# Exploring a nanobody's interface with KhpA

The target is the bacterial RNA-binding protein KhpA: MPELVRTIVQALADQPDAVAVTELDRGRMKVIQLKVSSEDLGRVIGRDGRVANAIRALLDAAPGHDRWKLEIVD

The starting binder is a 125-residue nanobody: QVQLQESGGGLVQAGGSLRLSCAASGRTFDIQLMGWFRQAPGKEREFVATINLDGGSTYYTDSVKGRFTISRDNAKNTVYLQMNSLKPDDTAVYYCAAADFYFSPVELAEYYQYWGQGTQVTVSS

Here is the predicted structure of the unmutated complex.
């Protein structure tokens, strides 16, 4: 999942080399932390969170029993 | 879909206190940020406070630090804003806002997905 999310976010970003994706395990759930340039926040989050919500939907569709949280930081 | 309902607004004298509540209903399991914005007549909506429900970190705009406290009741999907030492400048419609992901900076209203209808807070001198 982290590599799929990285590919998607890099395709959206104006500065793809600034994209970093970290996976954290917090017990019953995993966290995908996306770091992007400040200029790319709008592209990655989208109006009213629409793009971030689509990324959340992909994470929810992932095989397995893991629950994912999404964090997007600059 | 998530629906947010604010309550607890009203008229209060300067120096007084109010507690706002925001109850979330619907598909609430994924909510990660939940907080408050306000809008006074003729002004832009401004950030007040938000809480990250993953870990409980809180964030406040400078003008309310030390006076307002945001807190949560996860059992009821409810967030509270305790407002103490109220000033006439706090007069506004207060809106609850939420998102299904964490983002930084948290004061950016355009990224919140869900919004309540607002509750009026009026602080008289």
């Amino acid at each position: 999942m982290p590599e799929l999310v990285r590919t998607i976010v890099q395709a959206l970003a104006d500065q793809p080399d600034a994209v970093a994706v970290t996976e954290l395990d917090r017990g019953r759930m995993k966290v995908i932390q996306l770091k992007v340039s400040s200029e790319d926040l709008g592209r990655v989050i989208g109006r009213d969170g629409r793009v971030a919500n689509a990324i959340r939907a992909l994470l929810d569709a992932a095989p397995g029993h893991d629950r994912w949280k999404l964090e997007i930081v600059d | 879909q998530v629906q947010l309902q604010e309550s607890g607004g009203g008229l209060v004298q300067a120096g007084g206190s109010l507690r706002l509540s925001c109850a979330a209903s619907g598909r609430t399991f994924d909510i990660q940020l939940m907080g408050w914005f306000r809008q006074a007549p003729g002004k832009e909506r401004e950030f007040v406070a938000t809480i990250n429900l993953d870990g409980g970190s809180t964030y406040y705009t400078d003008s309310v630090k030390g006076r307002f406290t945001i807190s949560r009741d996860n059992a009821k999907n409810t967030v509270y804003l305790q407002m103490n030492s109220l000033k006439p400048d706090d007069t506004a419609v207060y809106y609850c806002a939420a998102a299904d992901f964490y983002f930084s900076p948290v004061e950016l209203a355009e990224y919140y997905q869900y919004w309540g209808q607002g509750t009026q807070v009026t602080v008289s001198s």

The site on KhpA spans helical residues, including L41, I45, N53 and R56, a loop around D48, and the strand from K69 to V73. The nanobody meets it mainly through its CDR3 loop, with further contacts from CDR1 and CDR2. Numbering runs sequentially along each chain, without an antibody numbering scheme.

All structures and binding effects here are computed, not measured. Each step is compared with the baseline, the best design up to that point.

## Q32V

Is Q32V, in CDR1, predicted to make a better, worse or equivalent binder?

Result: A worse binder, so the baseline stands. Glutamine rests against target K69, which the shorter valine hardly reaches. Binder D54 also loses its salt bridge to target R26, and new contacts with target R56 apparently do not compensate.

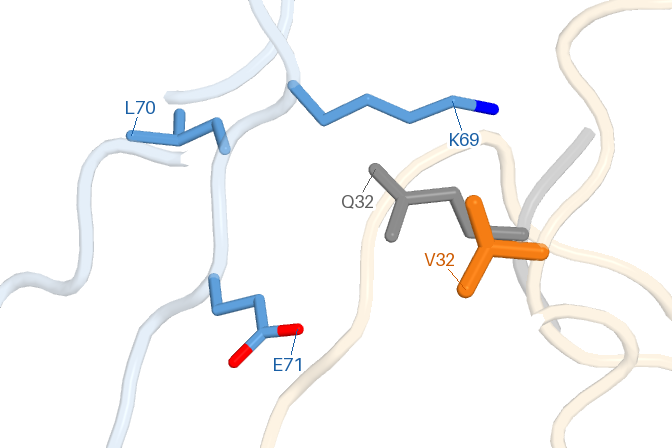
Q32V beside target K69, L70 and E71, with the old side chain gray, the new one orange and target residues blue. Only one of the repeated predictions is pictured each time, with dashes for its possible hydrogen bonds; the discussion ignores those that don't recur across predictions.

## Y102E and Y112A

Do Y102E and Y112A, both in CDR3, disrupt the modelled association?

Result: Yes, severely, and both are dropped. Binder Y102 makes backbone hydrogen bonds with target L70 and I72 and lies against E71 and V73, while binder Y112 only grazes target D48. The variant has no reliable pose, and this step cannot separate the two changes.

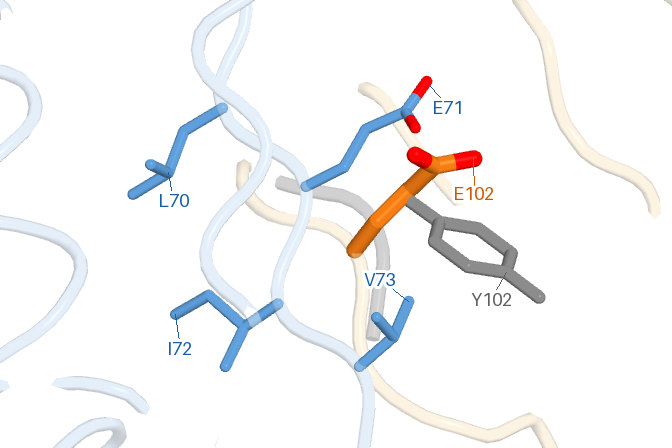
Y102E, laid onto the baseline's pose, with target L70 through V73.

## Y102E

Would you expect Y102E alone to destabilise the complex?

Result: Yes, it is predicted to, and the baseline stays. The backbone hydrogen bonds survive, but contact with target V73 goes, and glutamate sits near the like charge of target E71. Lost packing and repulsion probably both matter. The milder setback suggests that Y112A added to the previous one.

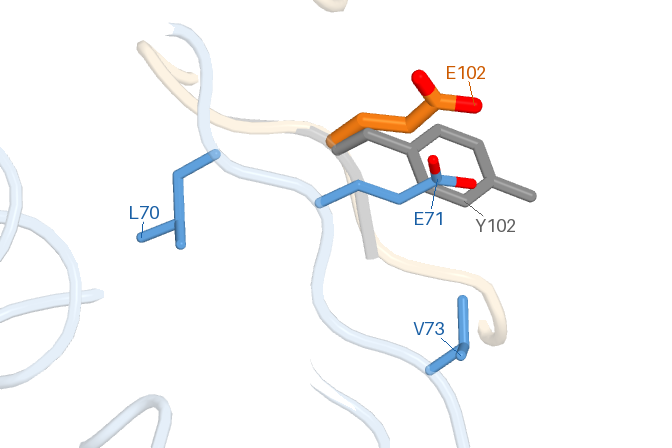
Y102E with target L70, E71 and V73.

## Y102R and S104F

What are Y102R and S104F likely to do to binding?

Result: They are predicted to diminish it greatly, and neither is kept. Both CDR3 positions normally pair with the target strand, binder S104 bonding to the backbone of I72 and touching V73. Arginine might complement target E71 and phenylalanine might crowd the strand, but no dependable pose emerges to test either idea.

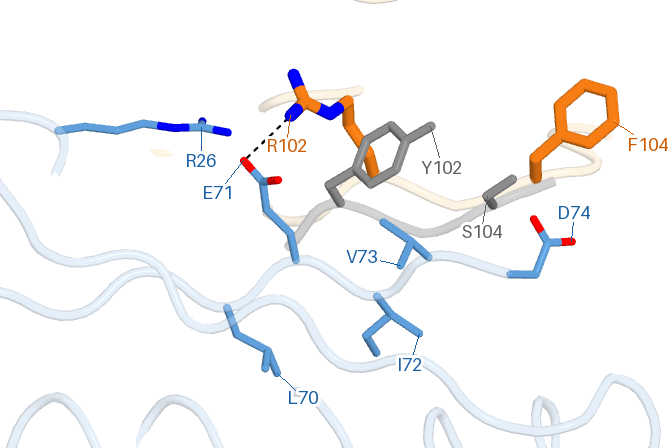
Y102R and S104F with target R26 and L70 through D74.

## Q113N

How would you characterise the effect of Q113N, in CDR3?

Result: Unfavourable: predicted binding suffers, so glutamine stays. Both amides hydrogen-bond to target N53, and the contacts do not explain the difference. Asparagine, one carbon shorter, may make the bond less comfortably.

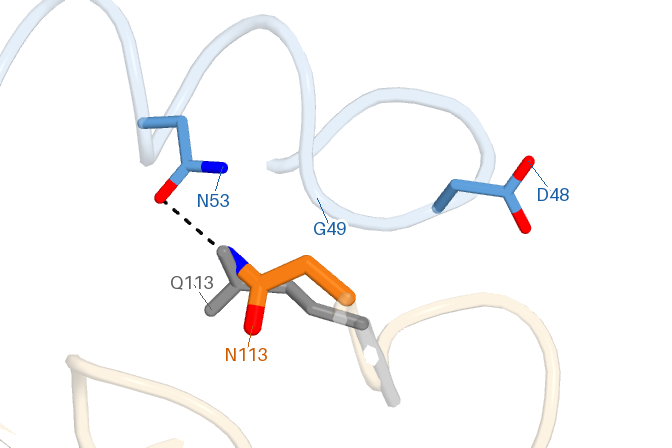
Q113N with target D48, G49 and N53.

## Y111T

Does Y111T give a better, worse or equivalent predicted binder?

Result: A far worse one, which is set aside. This CDR3 tyrosine covers target L41, G42 and I45 and hydrogen-bonds to the G42 backbone. With threonine the complex cannot be modelled confidently, probably because so small a side chain cannot cover that helical patch.

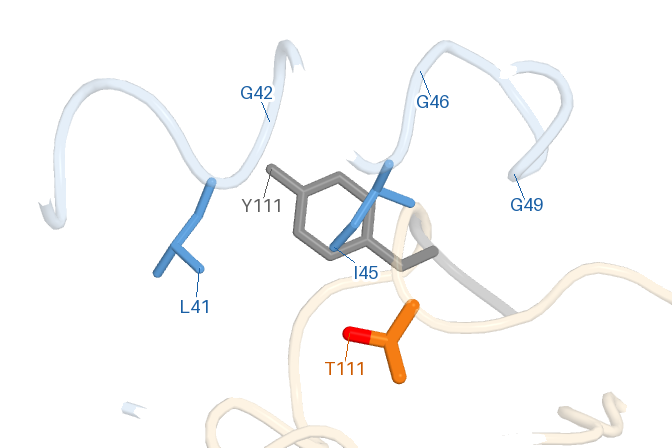
Y111T with target L41, G42, I45 and G46.

## S104W and Q113R

Do S104W and Q113R disrupt association with the target?

Result: Yes, predicted association is badly disrupted, and the baseline holds. Large side chains replace the serine beside target I72 and V73 and the glutamine bonded to target N53. No reliable pose remains. Both bulky replacements at binder position 104 suggest limited room, though neither is tested alone.

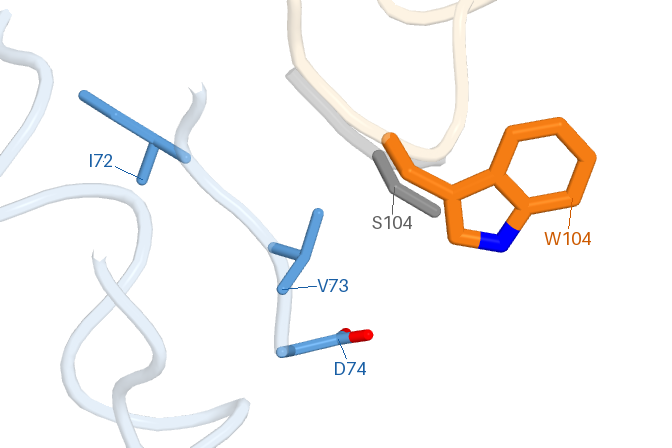
S104W with target I72, V73 and D74.

## F101P

Would you expect F101P, in CDR3, to destabilise the complex?

Result: Yes, the predicted loss is large, so phenylalanine stays. Its ring sits between the target's helices and strand, touching I45, G49, A52, L70 and I72. Proline yields no convincing pose. It probably leaves this nonpolar hollow unfilled and may also distort the loop.

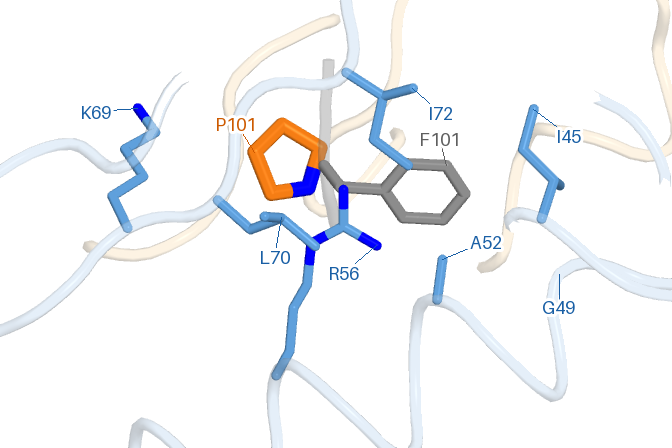
F101P with target I45, G49, A52, L70 and I72.

## D100W and Y102F

What are D100W and Y102F likely to do to binding?

Result: Predicted binding falls sharply, and both are discarded. Binder D100, in CDR3, has a backbone hydrogen bond to target R56, and Y102 lines the target strand. Tryptophan adds considerable bulk while phenylalanine removes only a hydroxyl, but with two changes and no trustworthy pose, the cause stays open.

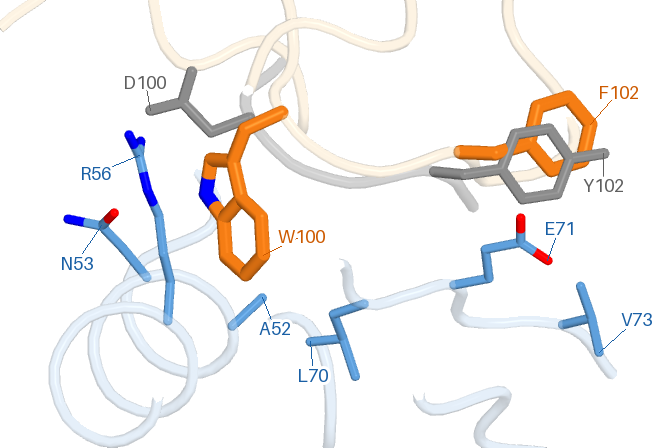
D100W and Y102F with target N53, R56, E71 and V73.

## F29S and D100Q

How would you characterise the effect of F29S with D100Q?

Result: Favourable: predicted binding improves, and both enter the baseline. In CDR1, serine gives up the phenylalanine's contact with target R67. Glutamine keeps the backbone bond to target R56, adds another hydrogen bond and lies against that arginine, which binder F101 now touches too. Binder D30 and D54 lose packing against target R56 and K69, respectively. Glutamine's extra reach is a plausible benefit, but neither change is isolated.

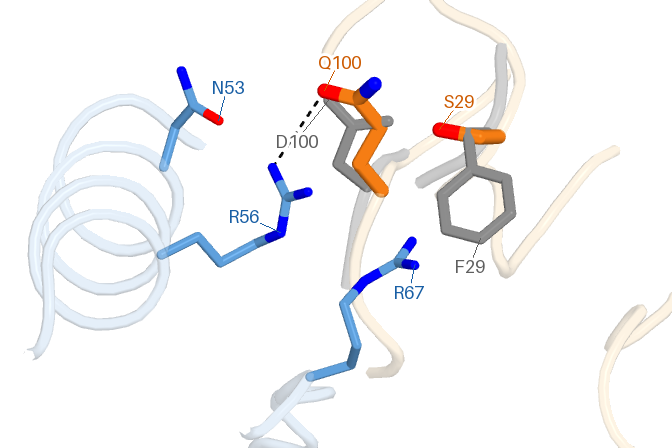
F29S and D100Q with target N53, R56 and R67.

## F101R and P105Y

Are F101R and P105Y predicted to make a better, worse or equivalent binder?

Result: A much worse binder, and neither is carried forward. Arginine replaces the ring in the target's nonpolar hollow, while tyrosine replaces a CDR3 proline that only brushes target L41 and D74. No credible pose is found. Burying a charge would be costly, although P105Y could also contribute.

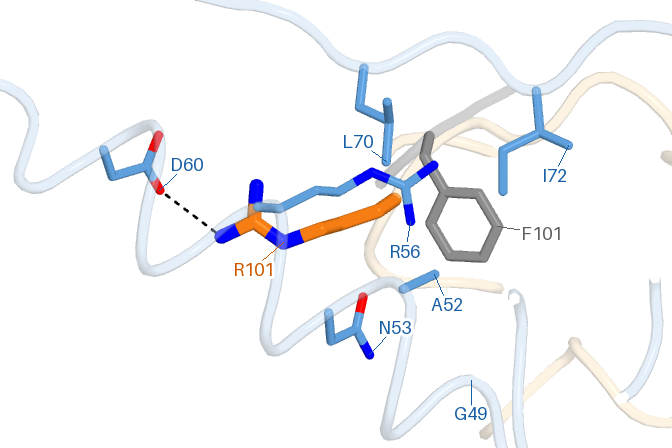
F101R with target A52, R56, L70 and I72.

## Y111F

Does Y111F disrupt the modelled association?

Result: No, it promotes it, and joins the baseline. Phenylalanine keeps the tyrosine's contacts with target L41, G42, I45 and G46, losing only the hydrogen bond to G42. Together with Y111T, this suggests that the patch needs the ring and can do without the hydroxyl, which may be costly to strip of water.

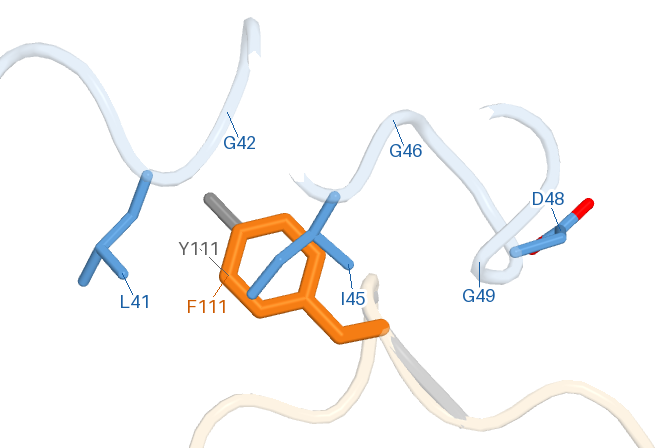
Y111F with target L41, G42, I45 and G46.

## P105R

Would you expect P105R to destabilise the complex?

Result: No, it is predicted to stabilise it, and is kept. Where proline made only glancing contact, arginine rests on target L41. Neighbouring binder S104 gains hydrogen bonds to target D74, including its backbone, and binder D30 regains packing on target R56 as F101 loses it. Arginine forms no salt bridge, so the gain may come from its long aliphatic stem and a freer backbone.

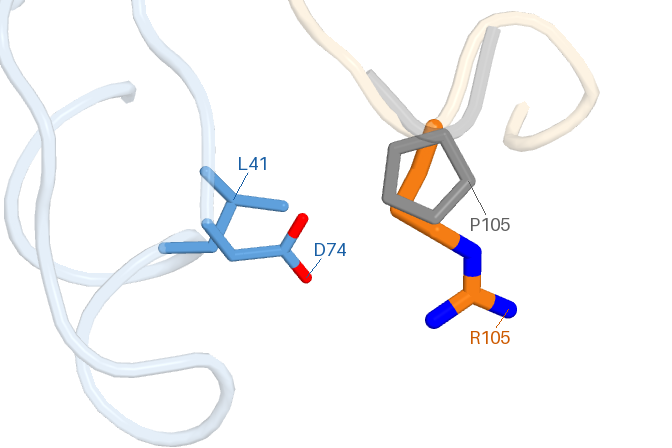
P105R with target L41 and D74.

## D30G and Y102V

What are D30G and Y102V likely to do to binding?

Result: They are predicted to diminish it, leaving the baseline unchanged. Glycine removes CDR1's salt bridge to target R56, along with a possible repulsion from target D60. Valine keeps the strand's backbone bonds but misses target V73, and binder Q100 and F101 lose packing on target R56 and I72, respectively. Either change could be responsible.

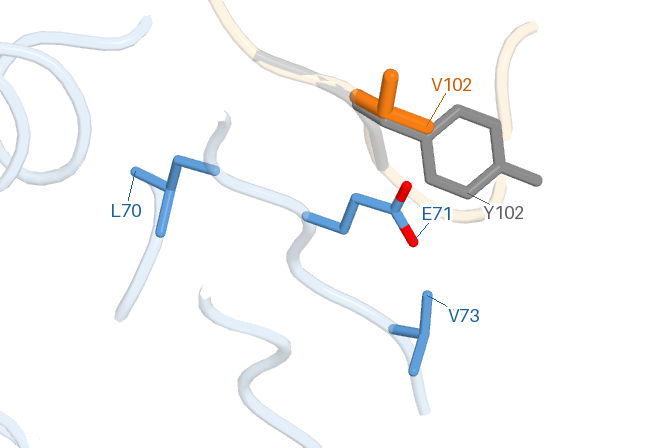
Y102V with target L70, E71 and V73.

## Q113R

How would you characterise the effect of Q113R alone?

Result: Unfavourable: predicted binding suffers, and glutamine remains. Arginine loses the hydrogen bond to target N53 and only skims N53 and D48, although binder F101 gains contact with N53. Since the shorter asparagine also fares worse, glutamine's length and amide seem well matched to this spot.

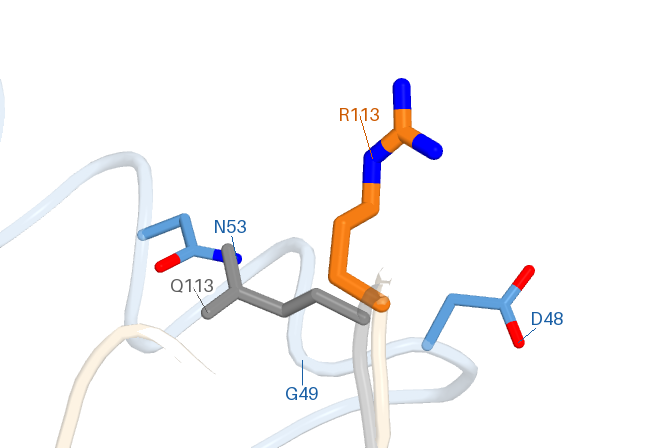
Q113R with target D48, G49 and N53.

## F103Y

Does F103Y, in CDR3, give a better, worse or equivalent predicted binder?

Result: A far worse one, so phenylalanine stays. Both rings touch target I45, but binder Q100 loses its backbone bond and packing with target R56, and binder F101 loses contact with target I72. The added hydroxyl may fit poorly in these nonpolar surroundings and shift the loop.

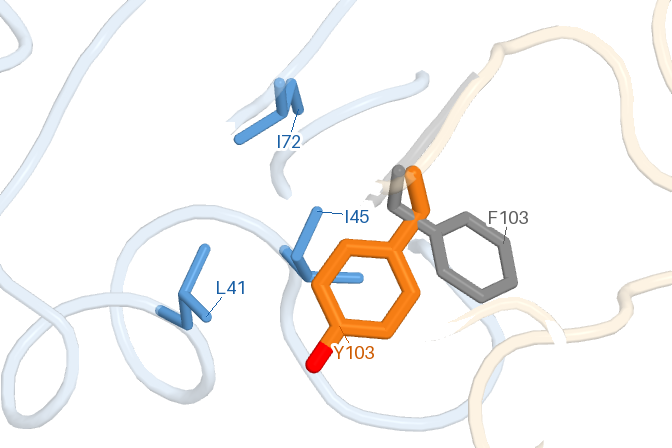
F103Y with target L41, I45 and I72.

## The final design

The best design carries F29S, D100Q, P105R and Y111F: QVQLQESGGGLVQAGGSLRLSCAASGRTSDIQLMGWFRQAPGKEREFVATINLDGGSTYYTDSVKGRFTISRDNAKNTVYLQMNSLKPDDTAVYYCAAAQFYFSRVELAEFYQYWGQGTQVTVSS

It is predicted to bind far better than the starting nanobody, with a confidently modelled interface.

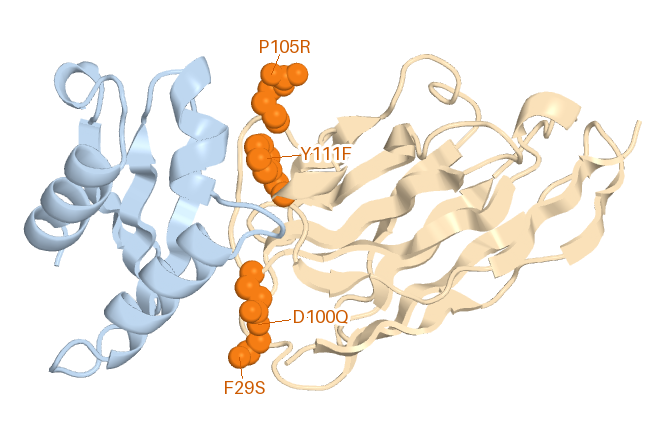
The final complex, with the target pale blue, the binder pale orange and side chains that differ from the start as orange spheres.

## What KhpA wants from a binder

The predictions favour a CDR3 that covers the target's nonpolar surface with aromatic rings: F101 between helices and strand, F103 on target I45, and F111 over target L41, G42 and I45. Binder Y102 and S104 pair with the strand at target L70 and I72, while arginine at binder position 105 reaches target L41.

Around this core, the favoured design has Q100 and D30 engaging target R56, Q113 bonded to target N53, and Q32 and D54 meeting target K69.

The predictions argue against losing the rings at binder positions 101 and 111, adding a hydroxyl at 103, placing an acid at 102 beside target E71, substituting valine at 32, or altering the reach of 113. Bulk at 100 or 104 also looks risky, though that evidence comes only from paired changes.